Biochemist: What surface does this nanobody cover on its target, a phage tail assembly protein from Veillonella?

The target sequence: METIKLVKPIMINDKEVSELHFDFNKLTSADFFDLEQESRMLGEITPNIVWGAKYRAMVAVKACKEKIKFEDIRDLMTFKDVAKITEAAANFLQFLD

The starting nanobody: QVQLVESGGGLVQPRGSLRLSCAASGFTFDDYFMSWYRQAPGKEREMVSTISHKGRLTNYSDSVKGRFTISRDNAKNTVYLHMNSLKPEDTAVYYCNALNLPGTPWGQGTQVTVSS

Here is the predicted structure of the unmutated complex.
């Protein structure tokens, strides 16, 4: 379980959230492929999918205990917080399989 | 269990408009992207449009881009397809689906017929 403290709290379902908790190890092989399809629908064009910023965001969405959505990342978070979250997903993708 | 019920189709003249609805139940609606597909007689089912979890991002096939608008209302567990400037080529049975929801059968669909 990885914990990321947000630089700026966000509102999720009318609740202020200042920390997010991620369980990347619960992701399945089906998630690997399904999240690619979803990220391509969002306009992800990166040929090697594990390097895609939208793919990494969708990996984080799936792993997040607080039930964030893609739009919470895209529209509510600071640039720095998005970078933290996508880097956490990138580290999981690059070093664990 | 999971149900997807399409409605709002009908017979319309060319350049007419229709609004399709898809009522969803049996799953957590806002956890999924929602899509519209269509299937004309003798053709494969094809993707028409997709919408992200909260509705901010949308994607359209080239054949409908600029004419159709997808939207969703997460409070009502409903996805919509607003169809404008309809053409005879849009004649098909229209289906909604939750992207990557396991084991979800296709619904009955709703027939859209654009007279020539």
């Amino acid at each position: 379980m990885e914990t990321i403290k947000l630089v700026k709290p966000i509102m999720i379902n009318d609740k202020e959230v200042s920390e997010l908790h991620f369980d990347f190890n619960k992701l399945t092989s089906a998630d690997f492929f399904d999240l690619e399809q979803e990220s391509r629908m969002l306009g992800e064009i990166t040929p090697n999918i594990v390097w895609g910023a939208k793919y990494r965001a969708m990996v984080a969405v799936k792993a997040c205990k607080e039930k964030i959505k893609f739009e919470d990342i895209r529209d509510l978070m600071t640039f720095k917080d998005v970078a933290k979250i996508t880097e956490a997903a990138a580290n999981f993708l690059q070093f664990l399989d | 269990q999971v149900q997807l019920v399409e409605s709002g189709g009908g017979l319309v003249q060319p350049r007419g408009s229709l609004r399709l609805s898809c009522a969803a139940s049996g799953f957590t609606f806002d956890d999924y992207f929602m899509s519209w597909y269509r299937q004309a007689p003798g053709k494969e089912r094809e993707m028409v449009s997709t919408i992200s979890h909260k509705g901010r991002l949308t994607n359209y096939s080239d054949s409908v881009k600029g004419r159709f608008t997808i939207s969703r209302d997460n409070a009502k567990n409903t996805v919509y397809l607003h169809m404008n400037s309809l053409k005879p080529e849009d004649t098909a049975v229209y289906y909604c689906n939750a992207l990557n929801l396991p084991g979800t059968p296709w619904g009955q669909g709703t027939q859209v017929t654009v007279s020539s």

Structural biologist: A mostly helical one. The target's Met41, Leu42, Met58 and Phe70 offer hydrophobic surface, beside polar Asp34, Gln37 and Glu38 and a charged stretch including Lys69, Glu71, Asp72, Arg74 and Asp75. Numbering is sequential along each chain, not by an antibody scheme. All structures and binding outcomes here are predictions, with no experiment behind them.

Biochemist: What happens with F33Y in CDR1 and N59V in CDR2?

Structural biologist: The mutant outperforms the start in silico and becomes the best design so far. Phe33 lies against the target's Glu38, Leu42 and Met58; tyrosine loses Met58 but adds a hydrogen bond to Glu38. Val59 gives up asparagine's hydrogen bond to the target's Met41 backbone and only grazes Met41 and Leu42. Elsewhere, the binder's Arg56 no longer sits near the like-charged target Arg74, while its Asn100 loses hydrogen bonds to Gln37 and Glu38. Neither mutation can be credited alone.

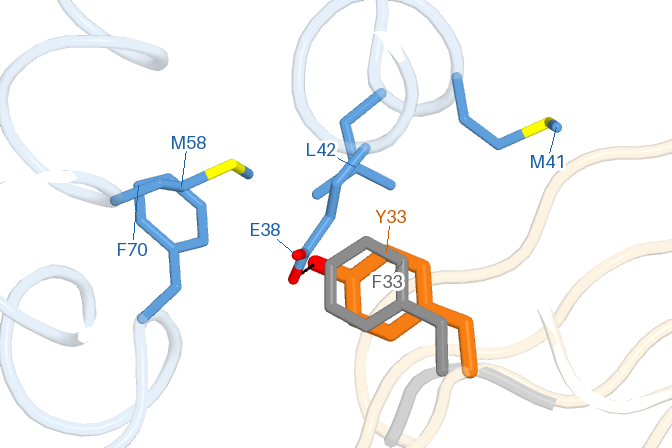
F33Y near the target's Glu38, Leu42 and Met58, with the old side chain gray, the new one orange and target residues blue. Here and below, any dashes link polar atoms that lie close in one sampled model; the discussion ignores those that don't recur across predictions.

Biochemist: And H53F with K54N, both in CDR2?

Structural biologist: Predicted binding is greatly reduced. His53 and Lys54 both rest against the target's Lys69 and hydrogen-bond to Glu71 through their backbones, and Lys54 also touches Glu71 and forms a salt bridge with Asp72. The mutant has no reliable placement. Phenylalanine may suit this charged stretch poorly, or asparagine may be too short.

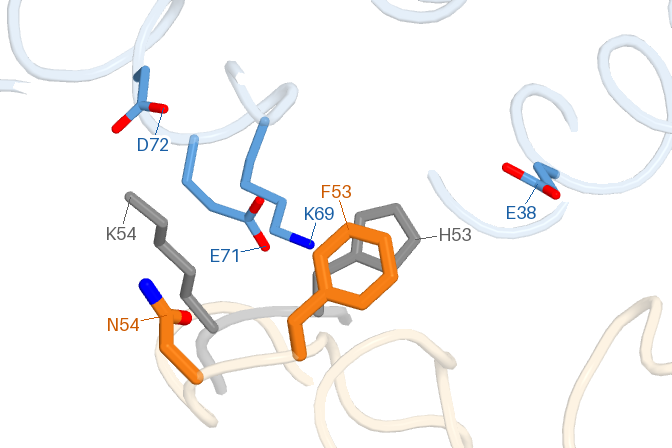
H53F and K54N with the target's Lys69, Glu71 and Asp72.

Biochemist: What about K54L alone?

Structural biologist: Predicted binding is essentially unchanged, so Lys54 stays. Leucine keeps the packing against the target's Lys69 and Glu71 and the backbone hydrogen bond. The Asp72 salt bridge goes, as does the bond from the binder's Tyr33 to Glu38. Lysine's nonpolar stem apparently matters more than its charge.

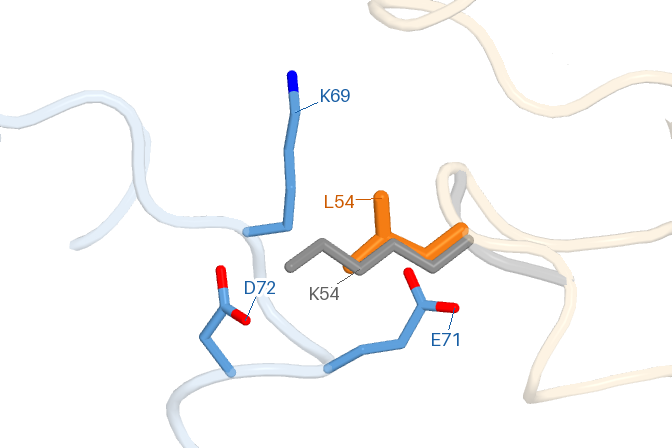
K54L beside the target's Lys69, Glu71 and Asp72.

Biochemist: How do D30N and Y33G fare in CDR1?

Structural biologist: This mutant underperforms badly in silico, and its position on the target becomes uncertain. Asp30 only brushes the target's Lys69, whereas Tyr33 covers Glu38 and Leu42 and hydrogen-bonds to Glu38. Removing the ring is the likelier cause, though the pair doesn't isolate it.

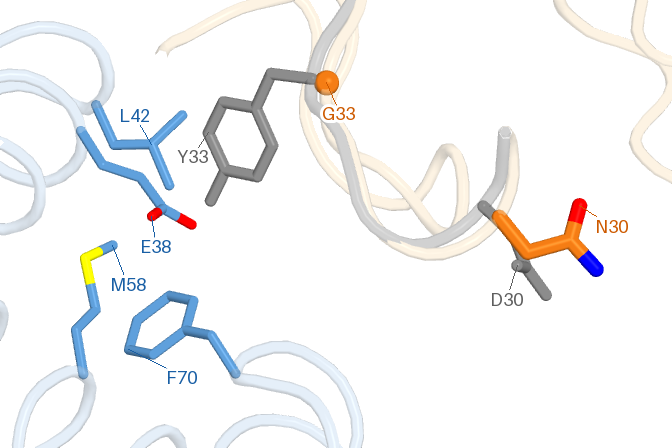
Y33G and D30N, overlaid on the earlier design's pose, with the target's Glu38, Leu42, Met58 and Phe70.

Biochemist: What does L99M do in CDR3?

Structural biologist: Predicted binding is improved, making this the best design so far. Leu99 lies against the target's Gln37 and Glu38, and the longer, flexible methionine also reaches Met41. The binder's Val59 now settles against Met41 too, although Tyr33 loses its hydrogen bond to Glu38. Better coverage of that hydrophobic methionine probably explains the gain.

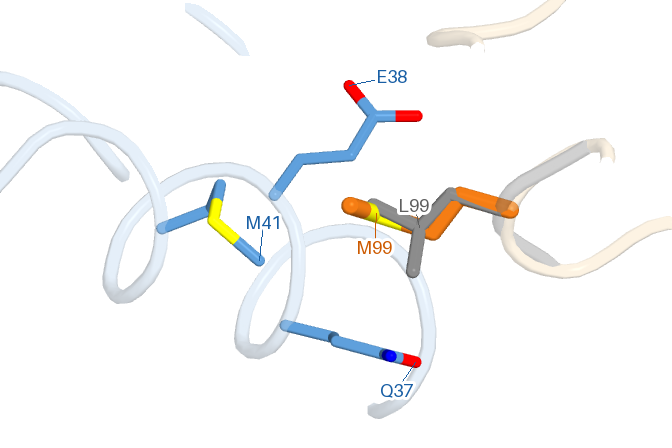
L99M with the target's Gln37, Glu38 and Met41.

Biochemist: Suppose D31G in CDR1 comes with N100W in CDR3.

Structural biologist: Predicted binding is sharply reduced. Asp31 forms a salt bridge with the target's Lys69, while Asn100 sits against Asp34 and hydrogen-bonds to its backbone and to Gln37. No dependable complex emerges for the mutant. Glycine cannot supply the charge and tryptophan may crowd the helix, so either could be responsible.

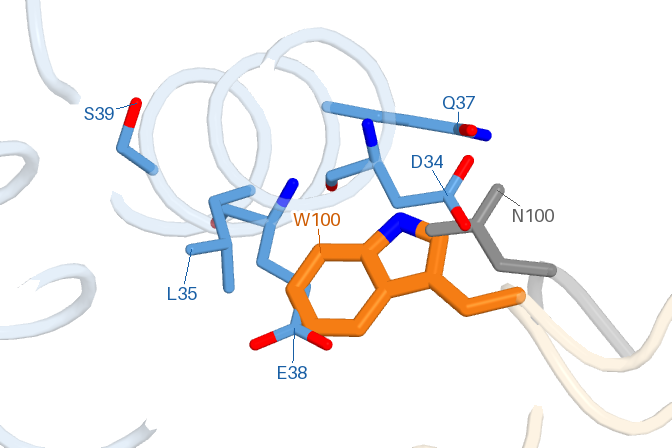
N100W, overlaid on the earlier design's pose, near the target's Asp34, Gln37 and Glu38.

Biochemist: And D30S by itself?

Structural biologist: It performs about the same in silico and isn't kept. Serine, like aspartate, just skims the target's Lys69, so the charge at this edge position seems dispensable.

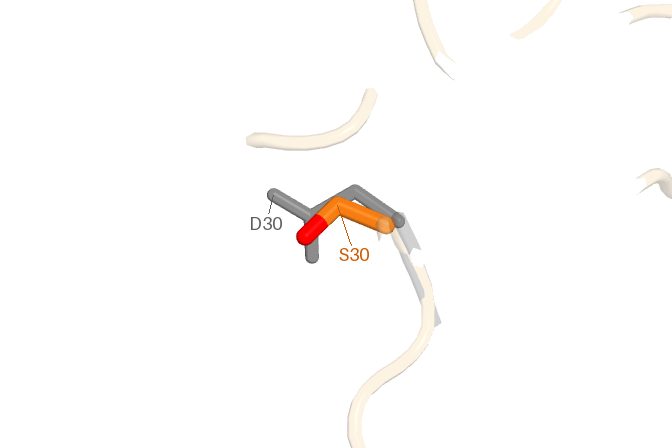
D30S, with no target residue near enough to be drawn.

Biochemist: What comes of S52G in CDR2?

Structural biologist: The mutant underperforms in silico. Ser52 hydrogen-bonds to the target's Glu71, which glycine hardly reaches. The binder's Arg56 also loses a salt bridge with Asp72, and its Val59 loses packing against Met41. New contacts from the binder's Met47 to Met41, Arg56 to Asp75 and Leu57 backbone to Glu71 don't compensate. The hydroxyl probably helps seat the loop.

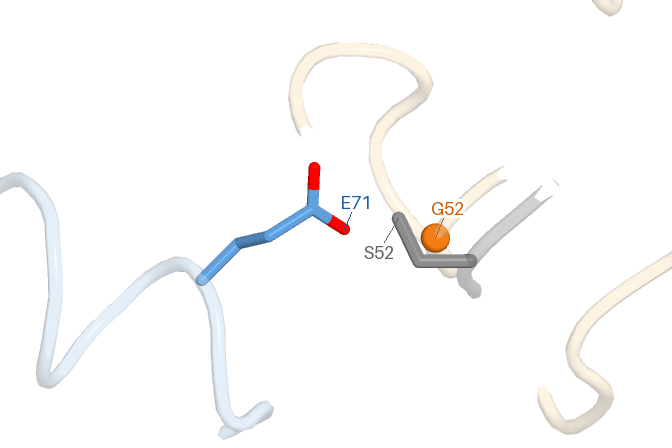
S52G beside the target's Glu71.

Biochemist: How about G55I with V59P, also in CDR2?

Structural biologist: Predicted binding is much reduced, with no convincing fit to describe. Gly55 makes a backbone hydrogen bond to the target's Glu71, and Val59 touches Met41. Branched isoleucine could distort the turn, while proline restricts the backbone and removes its amide hydrogen. Their effects can't be separated here.

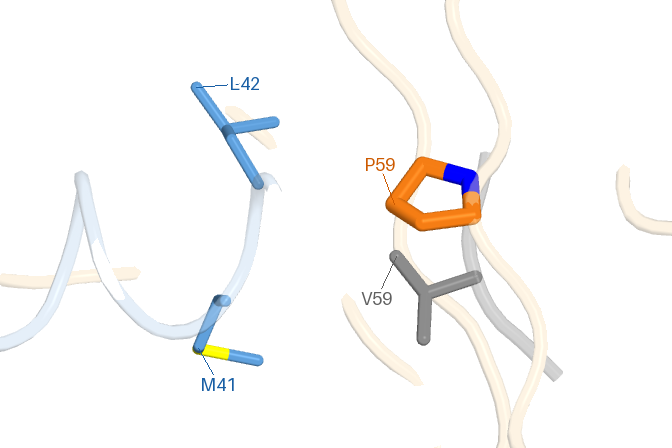
V59P near the target's Met41 and Leu42.

Biochemist: What of the CDR2 neighbours R56S and L57F?

Structural biologist: Together they underperform by a wide margin in silico. Arg56 lies along the target's Glu71, hydrogen-bonds with it and forms salt bridges with Asp72 and Asp75. Leu57 nestles among Leu42, Phe70, Glu71 and Arg74. The mutant can't be placed with any certainty, perhaps because serine abandons the acidic cluster or because phenylalanine overfills leucine's space.

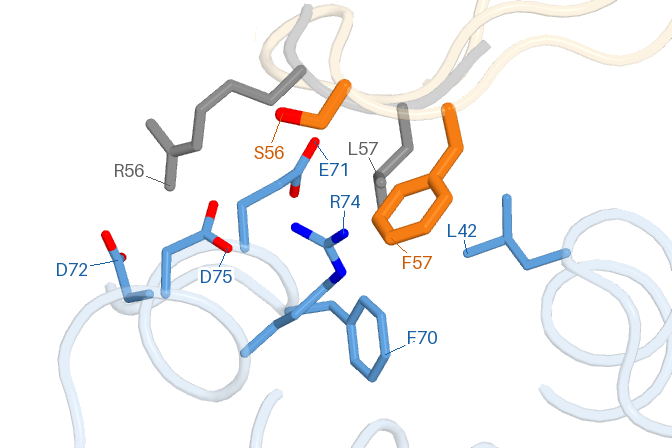
L57F and R56S with the target's Leu42, Phe70, Glu71, Asp72, Arg74 and Asp75.

Biochemist: And K54S in CDR2 with N100G in CDR3?

Structural biologist: Predicted binding is heavily reduced, and the binder's orientation is unresolved. Serine lacks the reach of Lys54 across the target's Lys69 and Glu71 to Asp72, and glycine removes the side chain Asn100 presents to Asp34 and Gln37. Leucine's tolerance at 54 suggests that losing charge alone isn't the explanation.

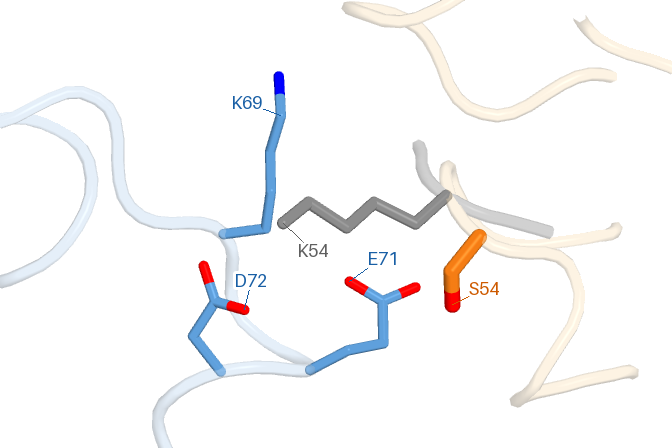
K54S with the target's Lys69, Glu71 and Asp72.

Biochemist: What happens with T50I and L57R in CDR2?

Structural biologist: The mutant falls far short in silico and yields no trustworthy arrangement. Thr50 touches the target's Met41, where isoleucine adds bulk. Arginine at 57 would put a positive charge in leucine's place, beside the target's hydrophobic Leu42 and Phe70 and positive Arg74. That looks the harsher change, but it's an inference.

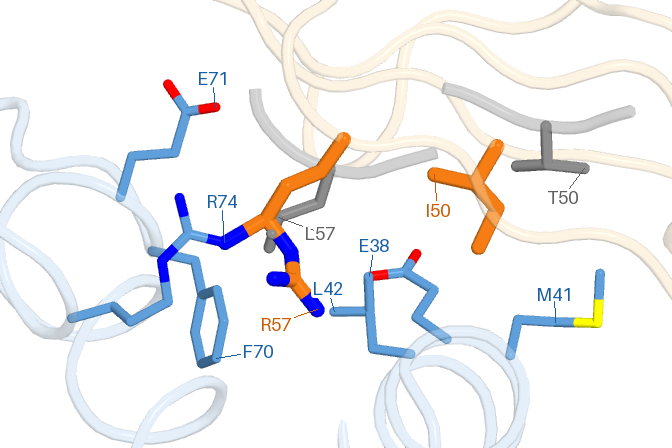
L57R and T50I with the target's Met41, Leu42, Phe70 and Arg74.

Biochemist: How does N100G fare alongside D30E in CDR1?

Structural biologist: Predicted binding is again greatly reduced, with no credible docking. Asp30 is peripheral, scarcely meeting the target's Lys69, and it tolerates serine. Suspicion therefore falls on losing Asn100's hydrogen bonds to Asp34 and Gln37, although N100G isn't isolated.

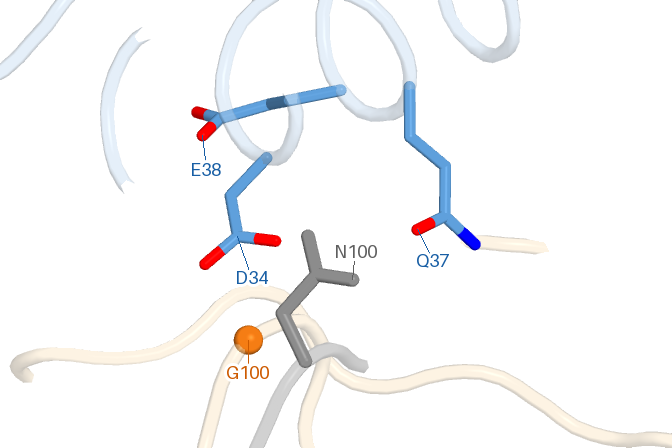
N100G with the target's Asp34, Gln37 and Glu38.

Biochemist: What about G103D in CDR3?

Structural biologist: Predicted binding is about level, so Gly103 stays. Neither glycine nor aspartate makes lasting contact with the target, leaving the added charge without a partner.

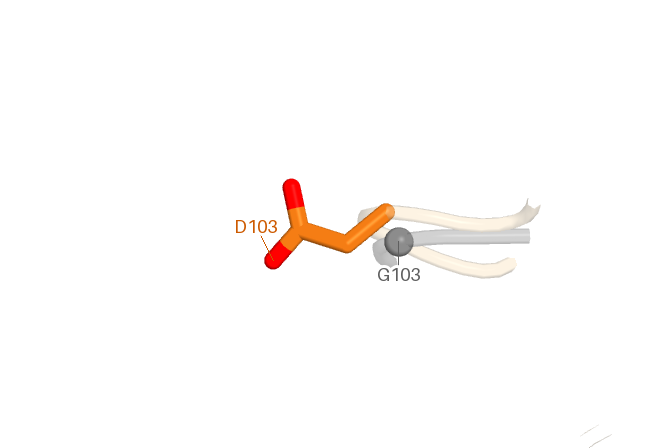
G103D, with no target residue within drawing range.

Biochemist: And T104L next door?

Structural biologist: There's no real change in silico, and it isn't carried forward. Neither threonine nor leucine steadily engages the target, so the extra hydrophobic surface presumably has nothing to cover.

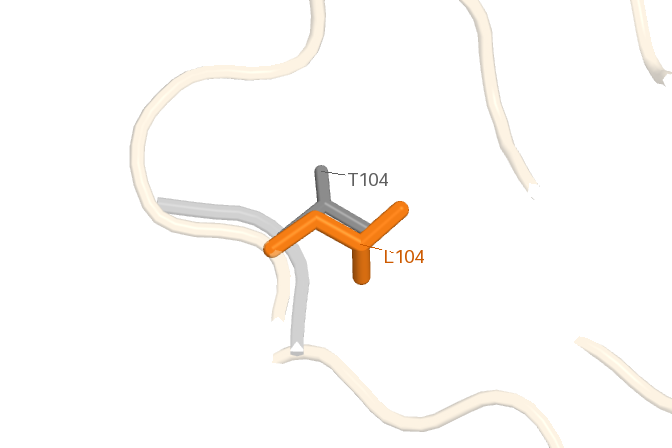
T104L, with no target residue close enough to show.

Biochemist: What does G55A do in CDR2?

Structural biologist: It underperforms in silico. Alanine retains glycine's backbone hydrogen bond to the target's Glu71, so the contacts don't explain the loss. The turn may favor a backbone shape that glycine adopts more easily, which would also fit the isoleucine mutant.

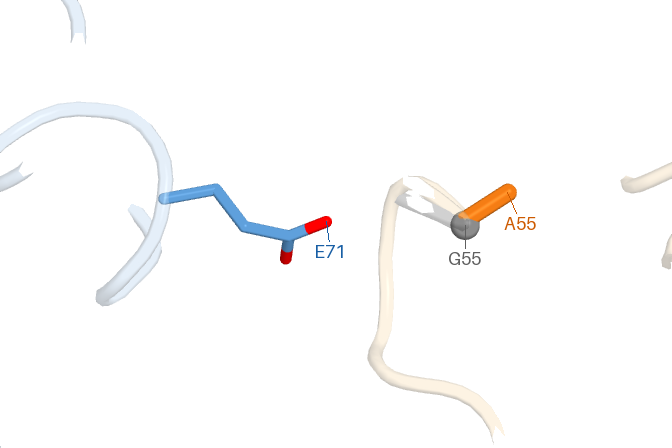
G55A beside the target's Glu71.

Biochemist: How do S52T in CDR2 and G103D in CDR3 do together?

Structural biologist: The mutant outperforms the best design so far in silico and replaces it, with both mutations retained. Threonine preserves serine's hydrogen bond to the target's Glu71 and, with its extra methyl group, adds packing against Leu42 and Glu71, while the binder's Leu57 loses contact with Leu42. Asp103 still has no steady partner and makes no clear difference alone, so S52T probably supplies the gain.

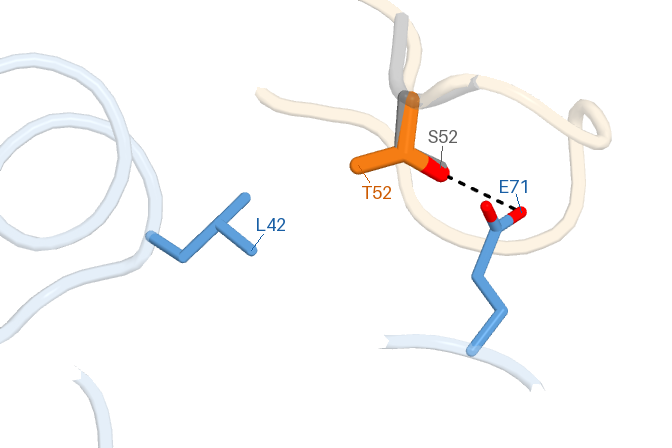
S52T with the target's Leu42 and Glu71.

Biochemist: And Y33R in CDR1?

Structural biologist: Predicted binding is drastically reduced, and no reliable binding geometry remains. Tyr33 lies against the target's Glu38 and Leu42. Arginine might seem a partner for Glu38, but this position apparently prefers an aromatic ring over the hydrophobic patch, consistent with the phenylalanine, tyrosine and glycine versions.

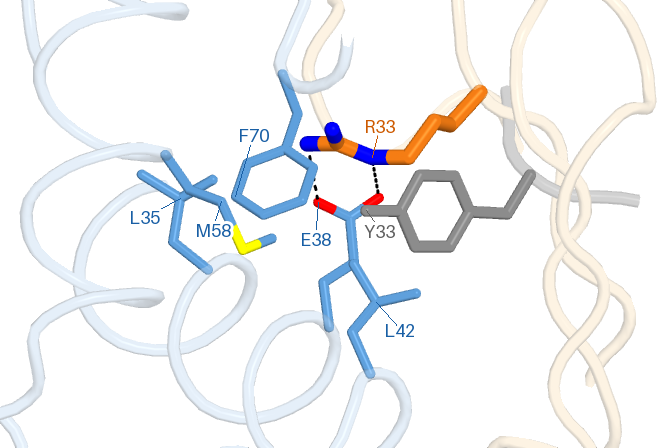
Y33R with the target's Glu38, Leu42, Met58 and Phe70.

Biochemist: Which design comes out best overall?

Structural biologist: The one carrying F33Y, S52T, N59V, L99M and G103D. It far outperforms the start in silico, with a confidently predicted interface.

Its sequence: QVQLVESGGGLVQPRGSLRLSCAASGFTFDDYYMSWYRQAPGKEREMVSTITHKGRLTVYSDSVKGRFTISRDNAKNTVYLHMNSLKPEDTAVYYCNAMNLPDTPWGQGTQVTVSS

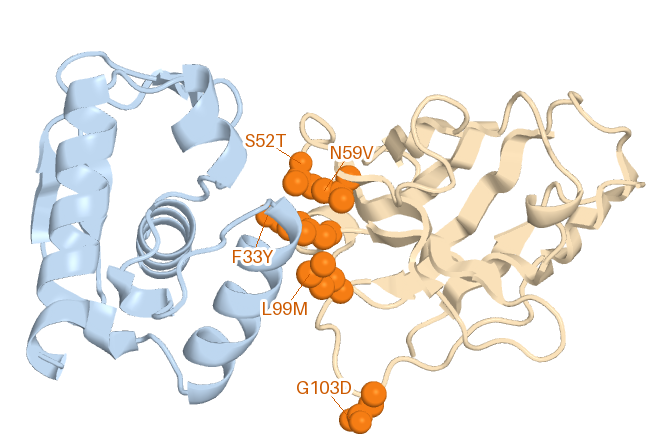
The final complex, with the target pale blue, the binder pale orange and side chains that differ from the start as orange spheres.

Biochemist: So what does this target want from a binder?

Structural biologist: The predictions favor close coverage of the target's Met41 and Leu42: an aromatic ring at binder position 33 and methionine at 99, with Thr50 and Val59 alongside and Leu57 against Phe70. They also favor a CDR2 loop gripping the target's Glu71 through backbone hydrogen bonds, with a small hydroxyl side chain at 52, preferably threonine, and glycine at 55. Position 54 accepts lysine or leucine.

The binder's Arg56 facing Asp72 and Asp75, Asp31 facing Lys69, His53 beside Lys69 and Asn100 against Asp34 look worth keeping, though the evidence for these and for Leu57 comes only from paired mutations. Positions 30, 103 and 104 appear to offer little. The predictions argue against arginine at 33, removing the hydroxyl at 52 and adding even a small side chain at 55.